Engineer: How does a nanobody grip a largely helical surface where greasy side chains lie among charged and polar ones? It must cover the former without stranding the latter away from water. The target is a 3-dehydroquinate dehydratase family protein from Lactobacillus iners.

Target sequence: MQNYEEIIFNNLEKRKVIINQKTTEPEIIAQALKCNNLSQMMEWRIDYYEHATEIDRLLALNQQIHQQAPQLQILTTFRSQKLGGKTELCSEDAYLNLVELLINFNFGTAIDIELDHTPDRVNDLIKKAKNKHLLIREYHN

Starting nanobody: QVQLQESGGGLVQAGGSLRLSCAASGSLSPGFAMGWYRQAPGKQREFVAISSDVIINYAGSVKGRFTISRDNAKNTVYLQMNSLEPEDTAVYYCNVLDIDGQYWGQGTQVTVSA

This is the structural model for those sequences.
């Protein structure tokens, strides 16, 4: 059964996405290929990835997804543990740094940004995402 | 803390080569990556290359001319720069990407004369 979610981007644009909550590289890639074959946007819940804190493996997995599913539109999401995510990071700065990396290395065509963090840092991330023409899901609890 | 020590910059004529190196010391999380950025006068810092145990990637403008490599025993990254062009003139910064943050070297000047 595919997990669908309706997501509001840029505070006005609704889209359905298929949620990828797989934990291993082969499973994550297999789900991405399914979404690509269905021509459906995928939300990649990076916090479910078993190596989400290993930057080199995260970058390599992203490269593999884009090589194998080059047309796939991706919402990249790291959900922090305080908001129900599955990977604990060592600090709030680690969350913010990880989101900045996702933007800078073009992990997706859309980005999830949690608003309940240092306001100046959140605003900087939103500005970076807009400069890259990414769709933005602003997330709050 | 992570400390970065860069070397290898200089002046070279167009078509020439240079090799940059950067050694990292300090506490690094598993799965960190090392790379190079550059900044020309009046421009924003831009990505050049990145390397780790599992990934190597280059900016399109340097692909085929620059080669990044690592010595894992010494946490040292190298940038071999061939077929240099005046447009490659910049301060080259070593960079470490870790889950705890980004770390930057002091920069080394590369100047390519026509």
């Amino acid at each position: 059964m595919q997990n669908y979610e309706e997501i509001i981007f840029n505070n006005l644009e609704k889209r359905k996405v298929i949620i990828n909550q797989k934990t291993t590289e082969p499973e994550i890639i297999a789900q991405a290929l399914k979404c690509n074959n269905l021509s459906q946007m995928m939300e990649w819940r990076i916090d479910y990835y078993e190596h989400a804190t290993e930057i080199d493996r995260l970058l390599a997995l992203n490269q593999q997804i884009h090589q194998q599913a080059p047309q796939l539109q991706i919402l990249t999401t790291f959900r922090s543990q305080k908001l129900g995510g599955k990977t604990e990071l060592c600090s709030e700065d680690a969350y913010l740094n990880l989101v900045e990396l996702l933007i800078n290395f073009n992990f997706g065509t859309a980005i999830d940004i949690e608003l309940d963090h240092t306001p100046d840092r959140v605003n900087d991330l939103i500005k970076k995402a807009k400069n890259k023409h990414l769709l933005i899901r602003e997330y709050h609890n | 803390q992570v400390q970065l020590q860069e070397s290898g910059g200089g002046l070279v004529q167009a078509g020439g080569s240079l090799r940059l190196s950067c050694a990292a010391s300090g506490s690094l999380s598993p799965g960190f990556a090392m790379g190079w950025y550059r900044q020309a006068p009046g421009k924003q810092r831009e990505f050049v290359a990145i390397s780790s145990d599992v990934i190597i990637n280059y900016a399109g403008s340097v692909k085929g001319r620059f080669t990044i490599s690592r010595d894992n025993a010494k946490n040292t990254v190298y940038l071999q720069m061939n077929s240099l062009e005046p447009e490659d003139t910049a301060v080259y910064y070593c960079n470490v990407l870790d889950i705890d943050g980004q770390y930057w070297g002091q920069g080394t000047q590369v100047t390519v004369s026509a």

Analyst: All structures and outcomes here are computed predictions rather than measurements, and real binding may differ. Numbering is sequential along each chain, not by an antibody scheme, and substitutions are always in the binder.

Engineer: Can a design with glutamine in place of Ile55 and leucine in place of Ile99 out-bind the start?

Analyst: No, it is predicted to fall far short. Originally, Ile55 in CDR2 rests against target Leu59 and Ala60, and Ile99 in CDR3 against target Thr53 and Leu89. The variant has no reliable placement, and neither substitution can be blamed alone.

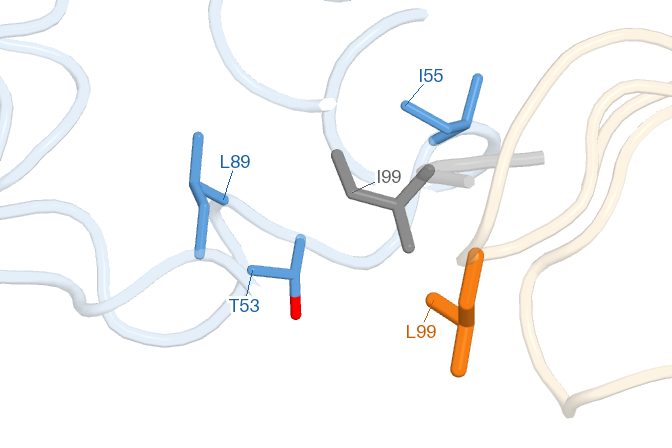
Leucine (orange) in place of Ile99 (gray), overlaid on the earlier pose, with target Thr53, Ile55 and Leu89 (blue). Only one of the repeated predictions is pictured each time, with dashes for its possible hydrogen bonds; the text follows the consensus of the predictions, so the two can differ.

Engineer: True or false: serine in place of Asp53, with leucine in place of Ile99, binds less tightly than the start.

Analyst: True, far less tightly in the prediction. Asp53 in CDR2 sits near target Asp56. Serine would remove that repulsion, yet the pair yields no dependable complex.

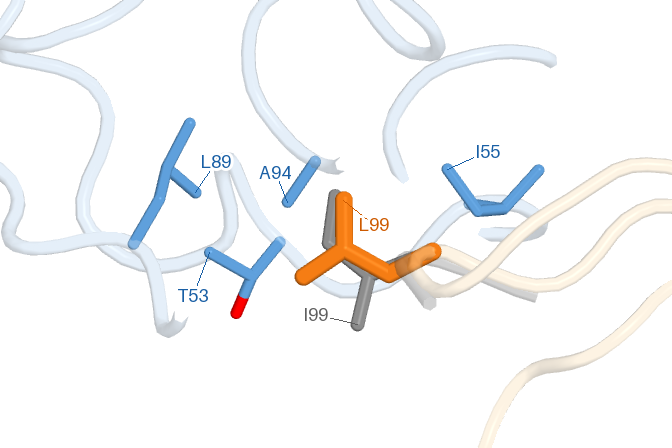
Leucine in place of Ile99, with target Thr53, Ile55, Leu89 and Ala94.

Engineer: Does proline in place of Gly31, with threonine in place of Ile99, retain, exceed or fall short of the starting binding?

Analyst: It falls far short, as modelled. Gly31 in CDR1 makes backbone hydrogen bonds with target Ile55 and Asp56. Proline restricts the backbone and threonine offers less nonpolar surface, so either might explain the uncertain docking.

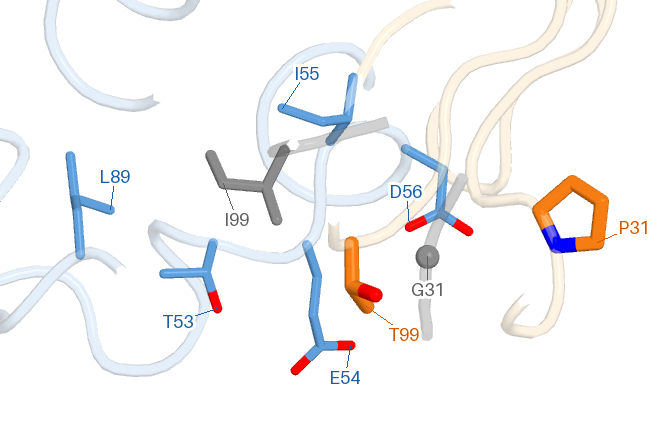
Proline in place of Gly31 and threonine in place of Ile99, overlaid near target Thr53, Ile55 and Asp56.

Engineer: Is methionine in place of Phe32, with arginine in place of Ser52, an improvement?

Analyst: No, a large predicted regression. Phe32 in CDR1 only grazes target Asp56, while Ser52 in CDR2 lies against it. Arginine's bulk may outweigh its complementary charge, but there is no trustworthy structure to check.

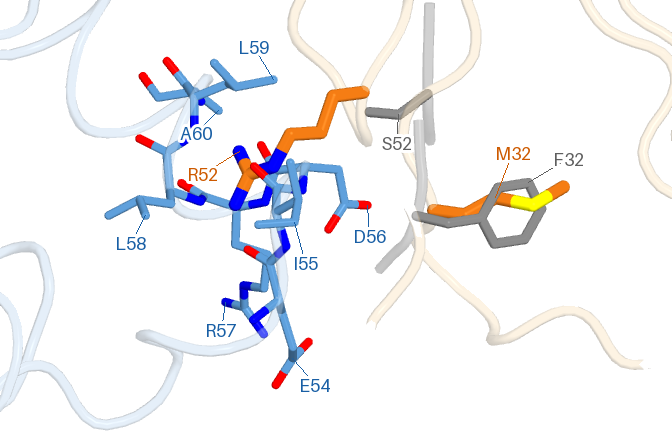
Methionine in place of Phe32 and arginine in place of Ser52, overlaid near target Asp56 and Arg57.

Engineer: Is threonine in place of Val54, with proline in place of Ile99, likely to strengthen binding?

Analyst: No, it is expected to weaken it greatly. Val54 in CDR2 leans on target Asp56 and Arg57. Added polarity there, or a kink in CDR3, could be why no clear binding mode emerges.

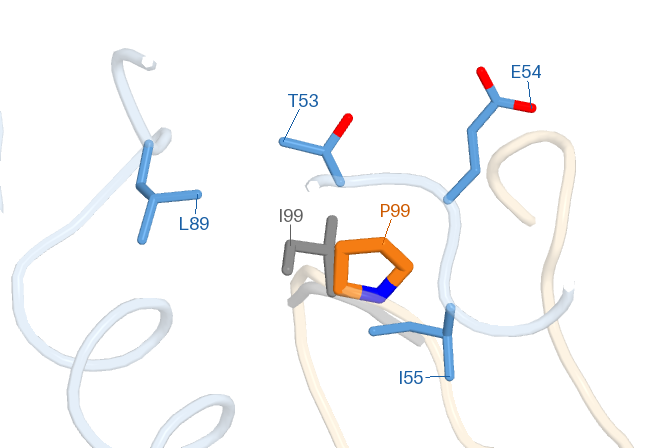
Proline in place of Ile99, overlaid near target Thr53 and Leu89.

Engineer: How would you describe the impact of valine in place of Gly31?

Analyst: Strongly negative, the prediction says. Glycine's backbone bonds to target Ile55 and Asp56 need a close approach, which a branched side chain plausibly obstructs. The variant finds no convincing fit.

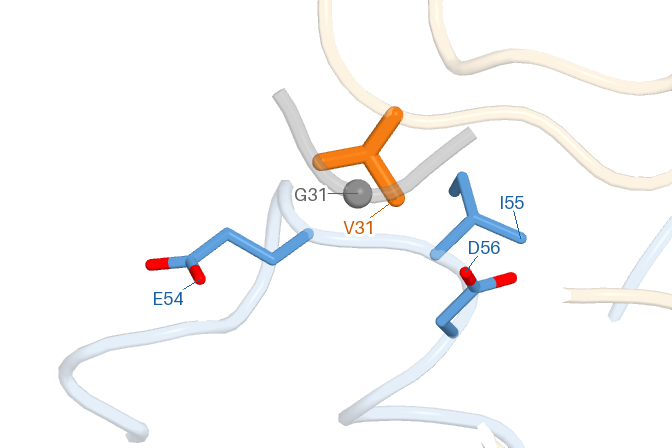
Valine in place of Gly31, with target Glu54, Ile55 and Asp56.

Engineer: Can glutamine in place of Ile55, with serine in place of Asp98, out-bind the start?

Analyst: Yes, it is predicted to, and becomes the best design so far. Binder residue 55 leaves target Leu59 and Ala60 to lie against Phe105 and hydrogen-bond to its backbone, something isoleucine's side chain cannot do. In CDR3, Asp98 brushed target Ile55, whereas Ser98 brushes target Asn97 and Leu101. Binder Ile99 also trades target Leu89 for Ile55. The interface appears to shift, and the credit belongs to the pair.

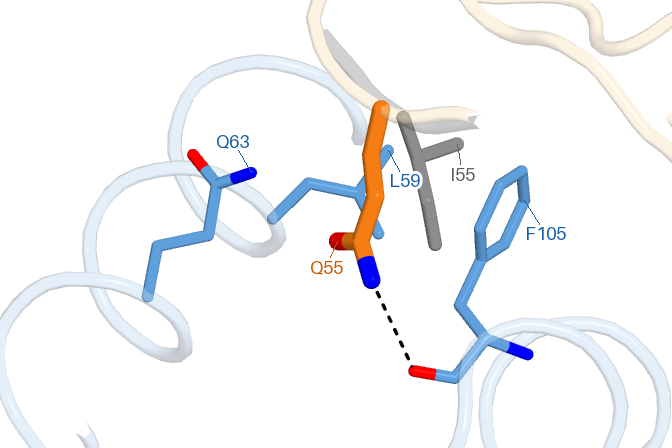
Glutamine in place of Ile55, with the old binder overlaid on the new pose near target Leu59, Gln63 and Phe105.

Engineer: True or false: asparagine in place of Ile99 loosens that design's binding.

Analyst: True, and the computed loss is large. Ile99 now nestles among target Thr53, Ile55, Ala94 and Leu98, with a backbone hydrogen bond to Asn97. A polar amide probably suits this mostly greasy patch poorly, and the variant cannot be placed reliably.

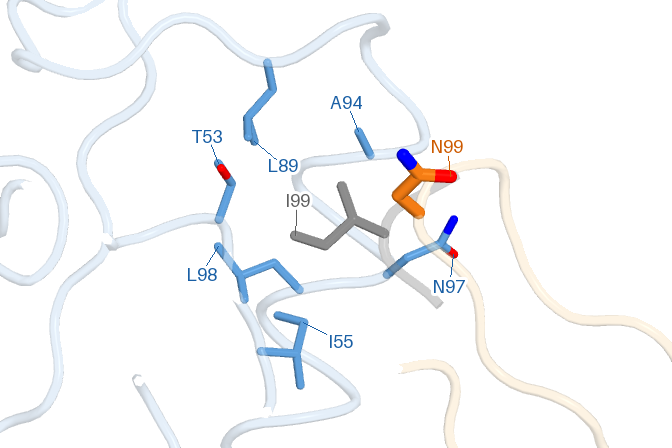
Asparagine in place of Ile99, overlaid near target Ile55, Ala94 and Leu98.

Engineer: Does histidine in place of Leu97 retain, exceed or fall short of the best design so far?

Analyst: It retains the predicted binding and is not kept. Leu97 in CDR3 contacts target Asn97, Glu100 and Leu101. Histidine preserves the last two contacts and hydrogen-bonds to the Asn97 backbone, while binder Gln102 also bonds to Asn97. The new bonds may only repay the cost of burying polar atoms.

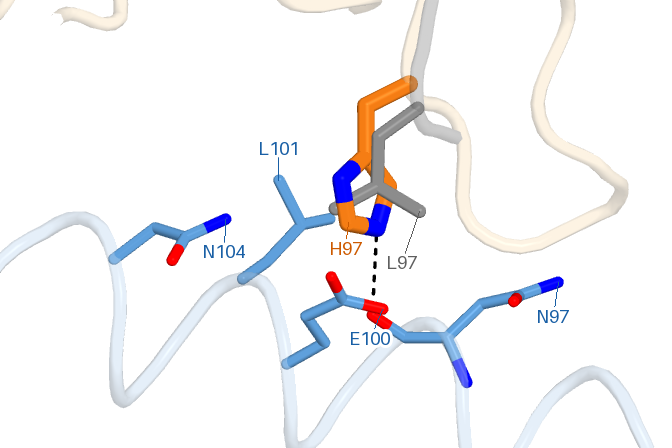
Histidine in place of Leu97, with target Asn97, Glu100 and Leu101.

Engineer: Does tyrosine in place of Ser98 improve binding?

Analyst: No, it is a modelled regression. Serine skims target Asn97 and Leu101, and the much larger ring merely skims target Ile55 and Asn97. Binder Gln102 gains a hydrogen bond to Asn97, so the contacts don't explain the loss.

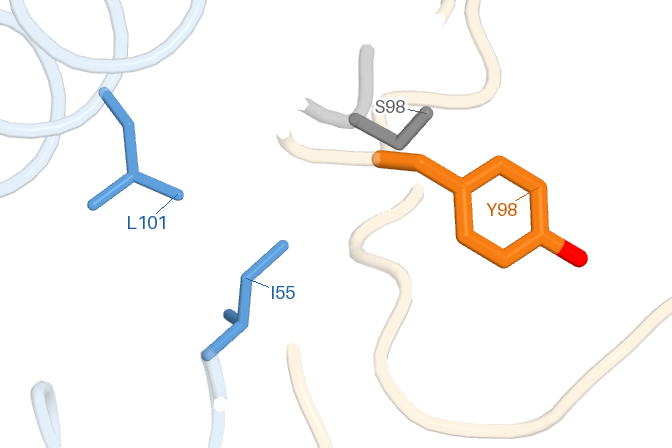
Tyrosine in place of Ser98, with target Ile55 and Leu101.

Engineer: Is aspartate in place of Ser52, with phenylalanine in place of Leu97, likely to tighten binding?

Analyst: No, predicted binding is far weaker. Ser52 now lies against target Phe105, an unwelcoming neighbour for a charge, and phenylalanine might crowd target Glu100 and Leu101. Without a credible complex, both remain guesses.

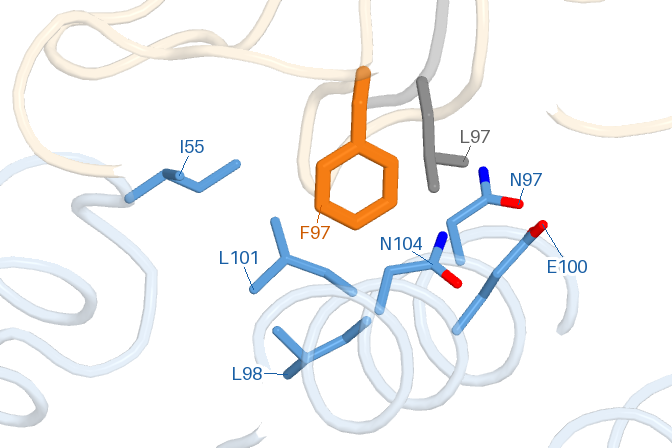
Phenylalanine in place of Leu97, with target Asn97, Glu100 and Leu101.

Engineer: What is the impact of glycine in place of Ser98?

Analyst: Positive, by the prediction, and it is carried forward. Both residues make only glancing contact with target Asn97 and Leu101, so the contacts give no reason. Glycine's flexibility may help the loop settle, which would also fit tyrosine's result.

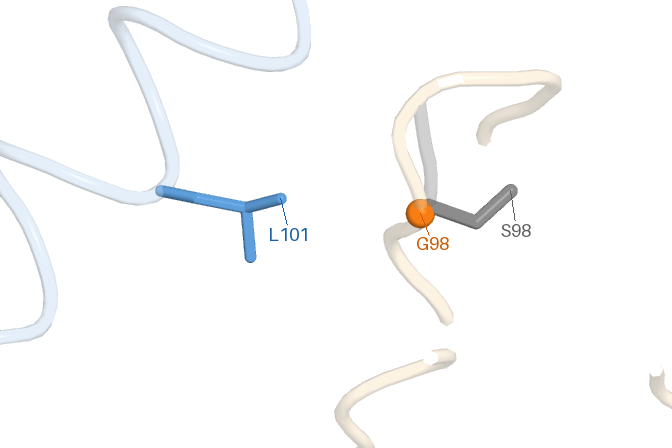
Glycine in place of Ser98, with target Leu101.

Engineer: Can serine in place of Asp53 out-bind that glycine design?

Analyst: Yes, it is expected to, and this is now the best design so far. A negative charge beside target Asp56 gives way to a hydroxyl that hydrogen-bonds to it, plausibly turning repulsion into attraction. Its earlier poor showing came in another background, paired with leucine at binder position 99.

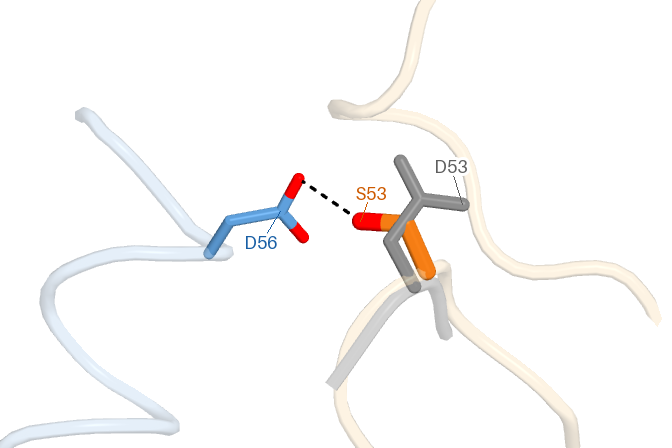
Serine in place of Asp53, with target Asp56.

Engineer: True or false: leucine in place of Ile99, now alone, weakens binding.

Analyst: False; computed binding is roughly equal, and isoleucine stays. Leucine keeps target Thr53, Ile55 and Leu98 and the backbone bond to Asn97, but loses Ala94. Binder Tyr37 also loses its hydrogen bond to target Glu100. A similar nonpolar side chain seems tolerable here, although both early pairs containing it fare badly.

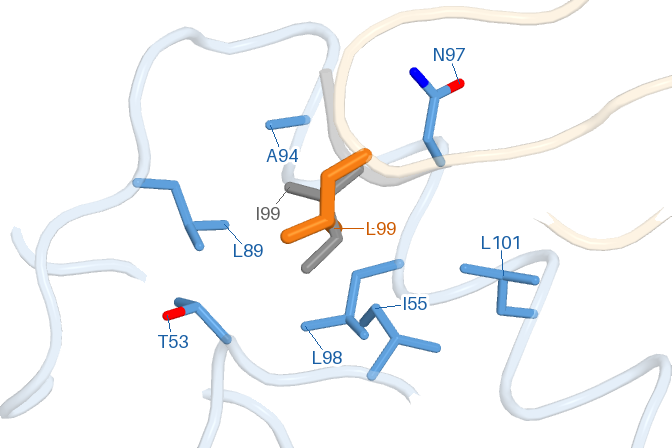
Leucine in place of Ile99, with target Thr53, Ile55, Ala94 and Leu98.

Engineer: Does glycine in place of Gln102 match, exceed or fall short of the best design so far?

Analyst: It falls short in the prediction. Gln102 in CDR3 hydrogen-bonds to target Glu100, while glycine makes no lasting contact. Losing that amide is the likely cost.

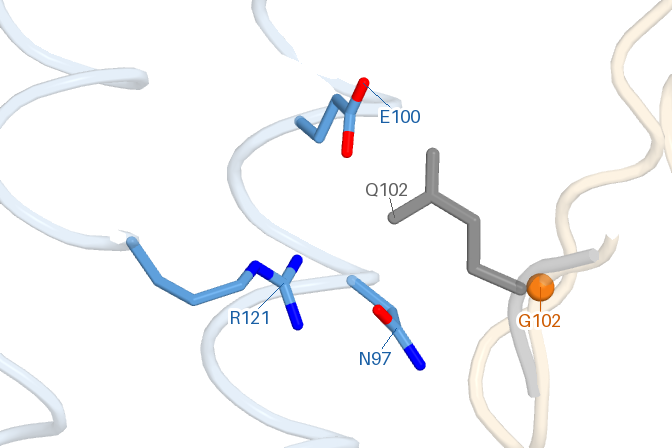
Glycine in place of Gln102, with target Asn97, Glu100 and Arg121.

Engineer: Is asparagine in place of Gly101 an improvement?

Analyst: No, modelled binding is neither better nor worse, so glycine stays. Either residue at this CDR3 position hardly meets target Asn97. Binder Asp100 gains contact with target Cys90, and binder Gln102 a hydrogen bond to Asn97, without evident benefit.

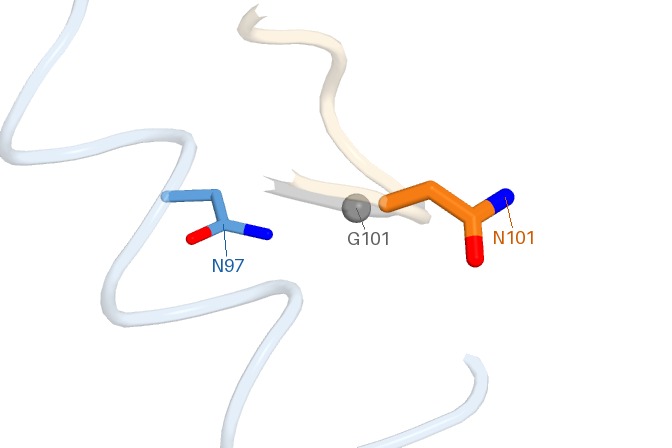
Asparagine in place of Gly101, with target Asn97.

Engineer: Is methionine in place of Pro30 likely to strengthen binding?

Analyst: No, it is predicted to be neutral and is not kept. Pro30 in CDR1 scarcely reaches target Asp56, and methionine finds no consistent partner, so little seems at stake.

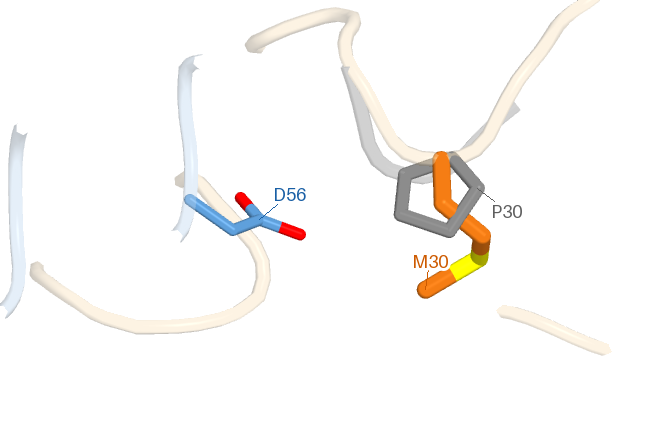
Methionine in place of Pro30, with target Asp56.

Engineer: Which design is best overall?

Analyst: The one with serine in place of Asp53, glutamine in place of Ile55 and glycine in place of Asp98. It is predicted to bind far better than the start, with a confidently modelled interface.

Its sequence: QVQLQESGGGLVQAGGSLRLSCAASGSLSPGFAMGWYRQAPGKQREFVAISSSVQINYAGSVKGRFTISRDNAKNTVYLQMNSLEPEDTAVYYCNVLGIDGQYWGQGTQVTVSA

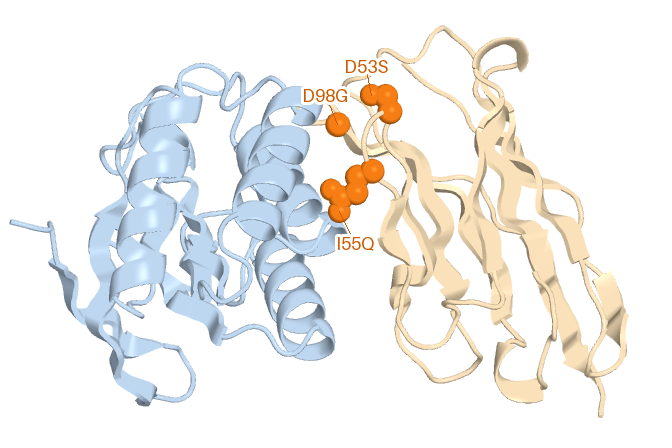
The final complex, with the target pale blue, the binder pale orange and the changed side chains as orange spheres.

Engineer: What does this target want from a binder?

Analyst: The predictions favor covering two nonpolar patches. Binder Ala33, Ile50, Ser52 and Gln55 gather around target Phe105, while isoleucine or leucine at binder position 99 meets target Ile55 and Leu98. Nearby, leucine or histidine at binder position 97 covers target Leu101.

They also favor uncharged hydrogen-bonding partners: binder Ser53 for target Asp56, binder Gln102 and framework Tyr37 for target Glu100, and binder Asn57 for target Asn104 and Asn106. Glycine is preferred at binder position 98, where the final backbone bonds to target Asn97.

In the binder, they argue against a negative charge facing target Asp56, a polar amide at 99, a bulky ring at 98, removing the side chain at 102 and, at least in the starting pose, a branched residue at 31.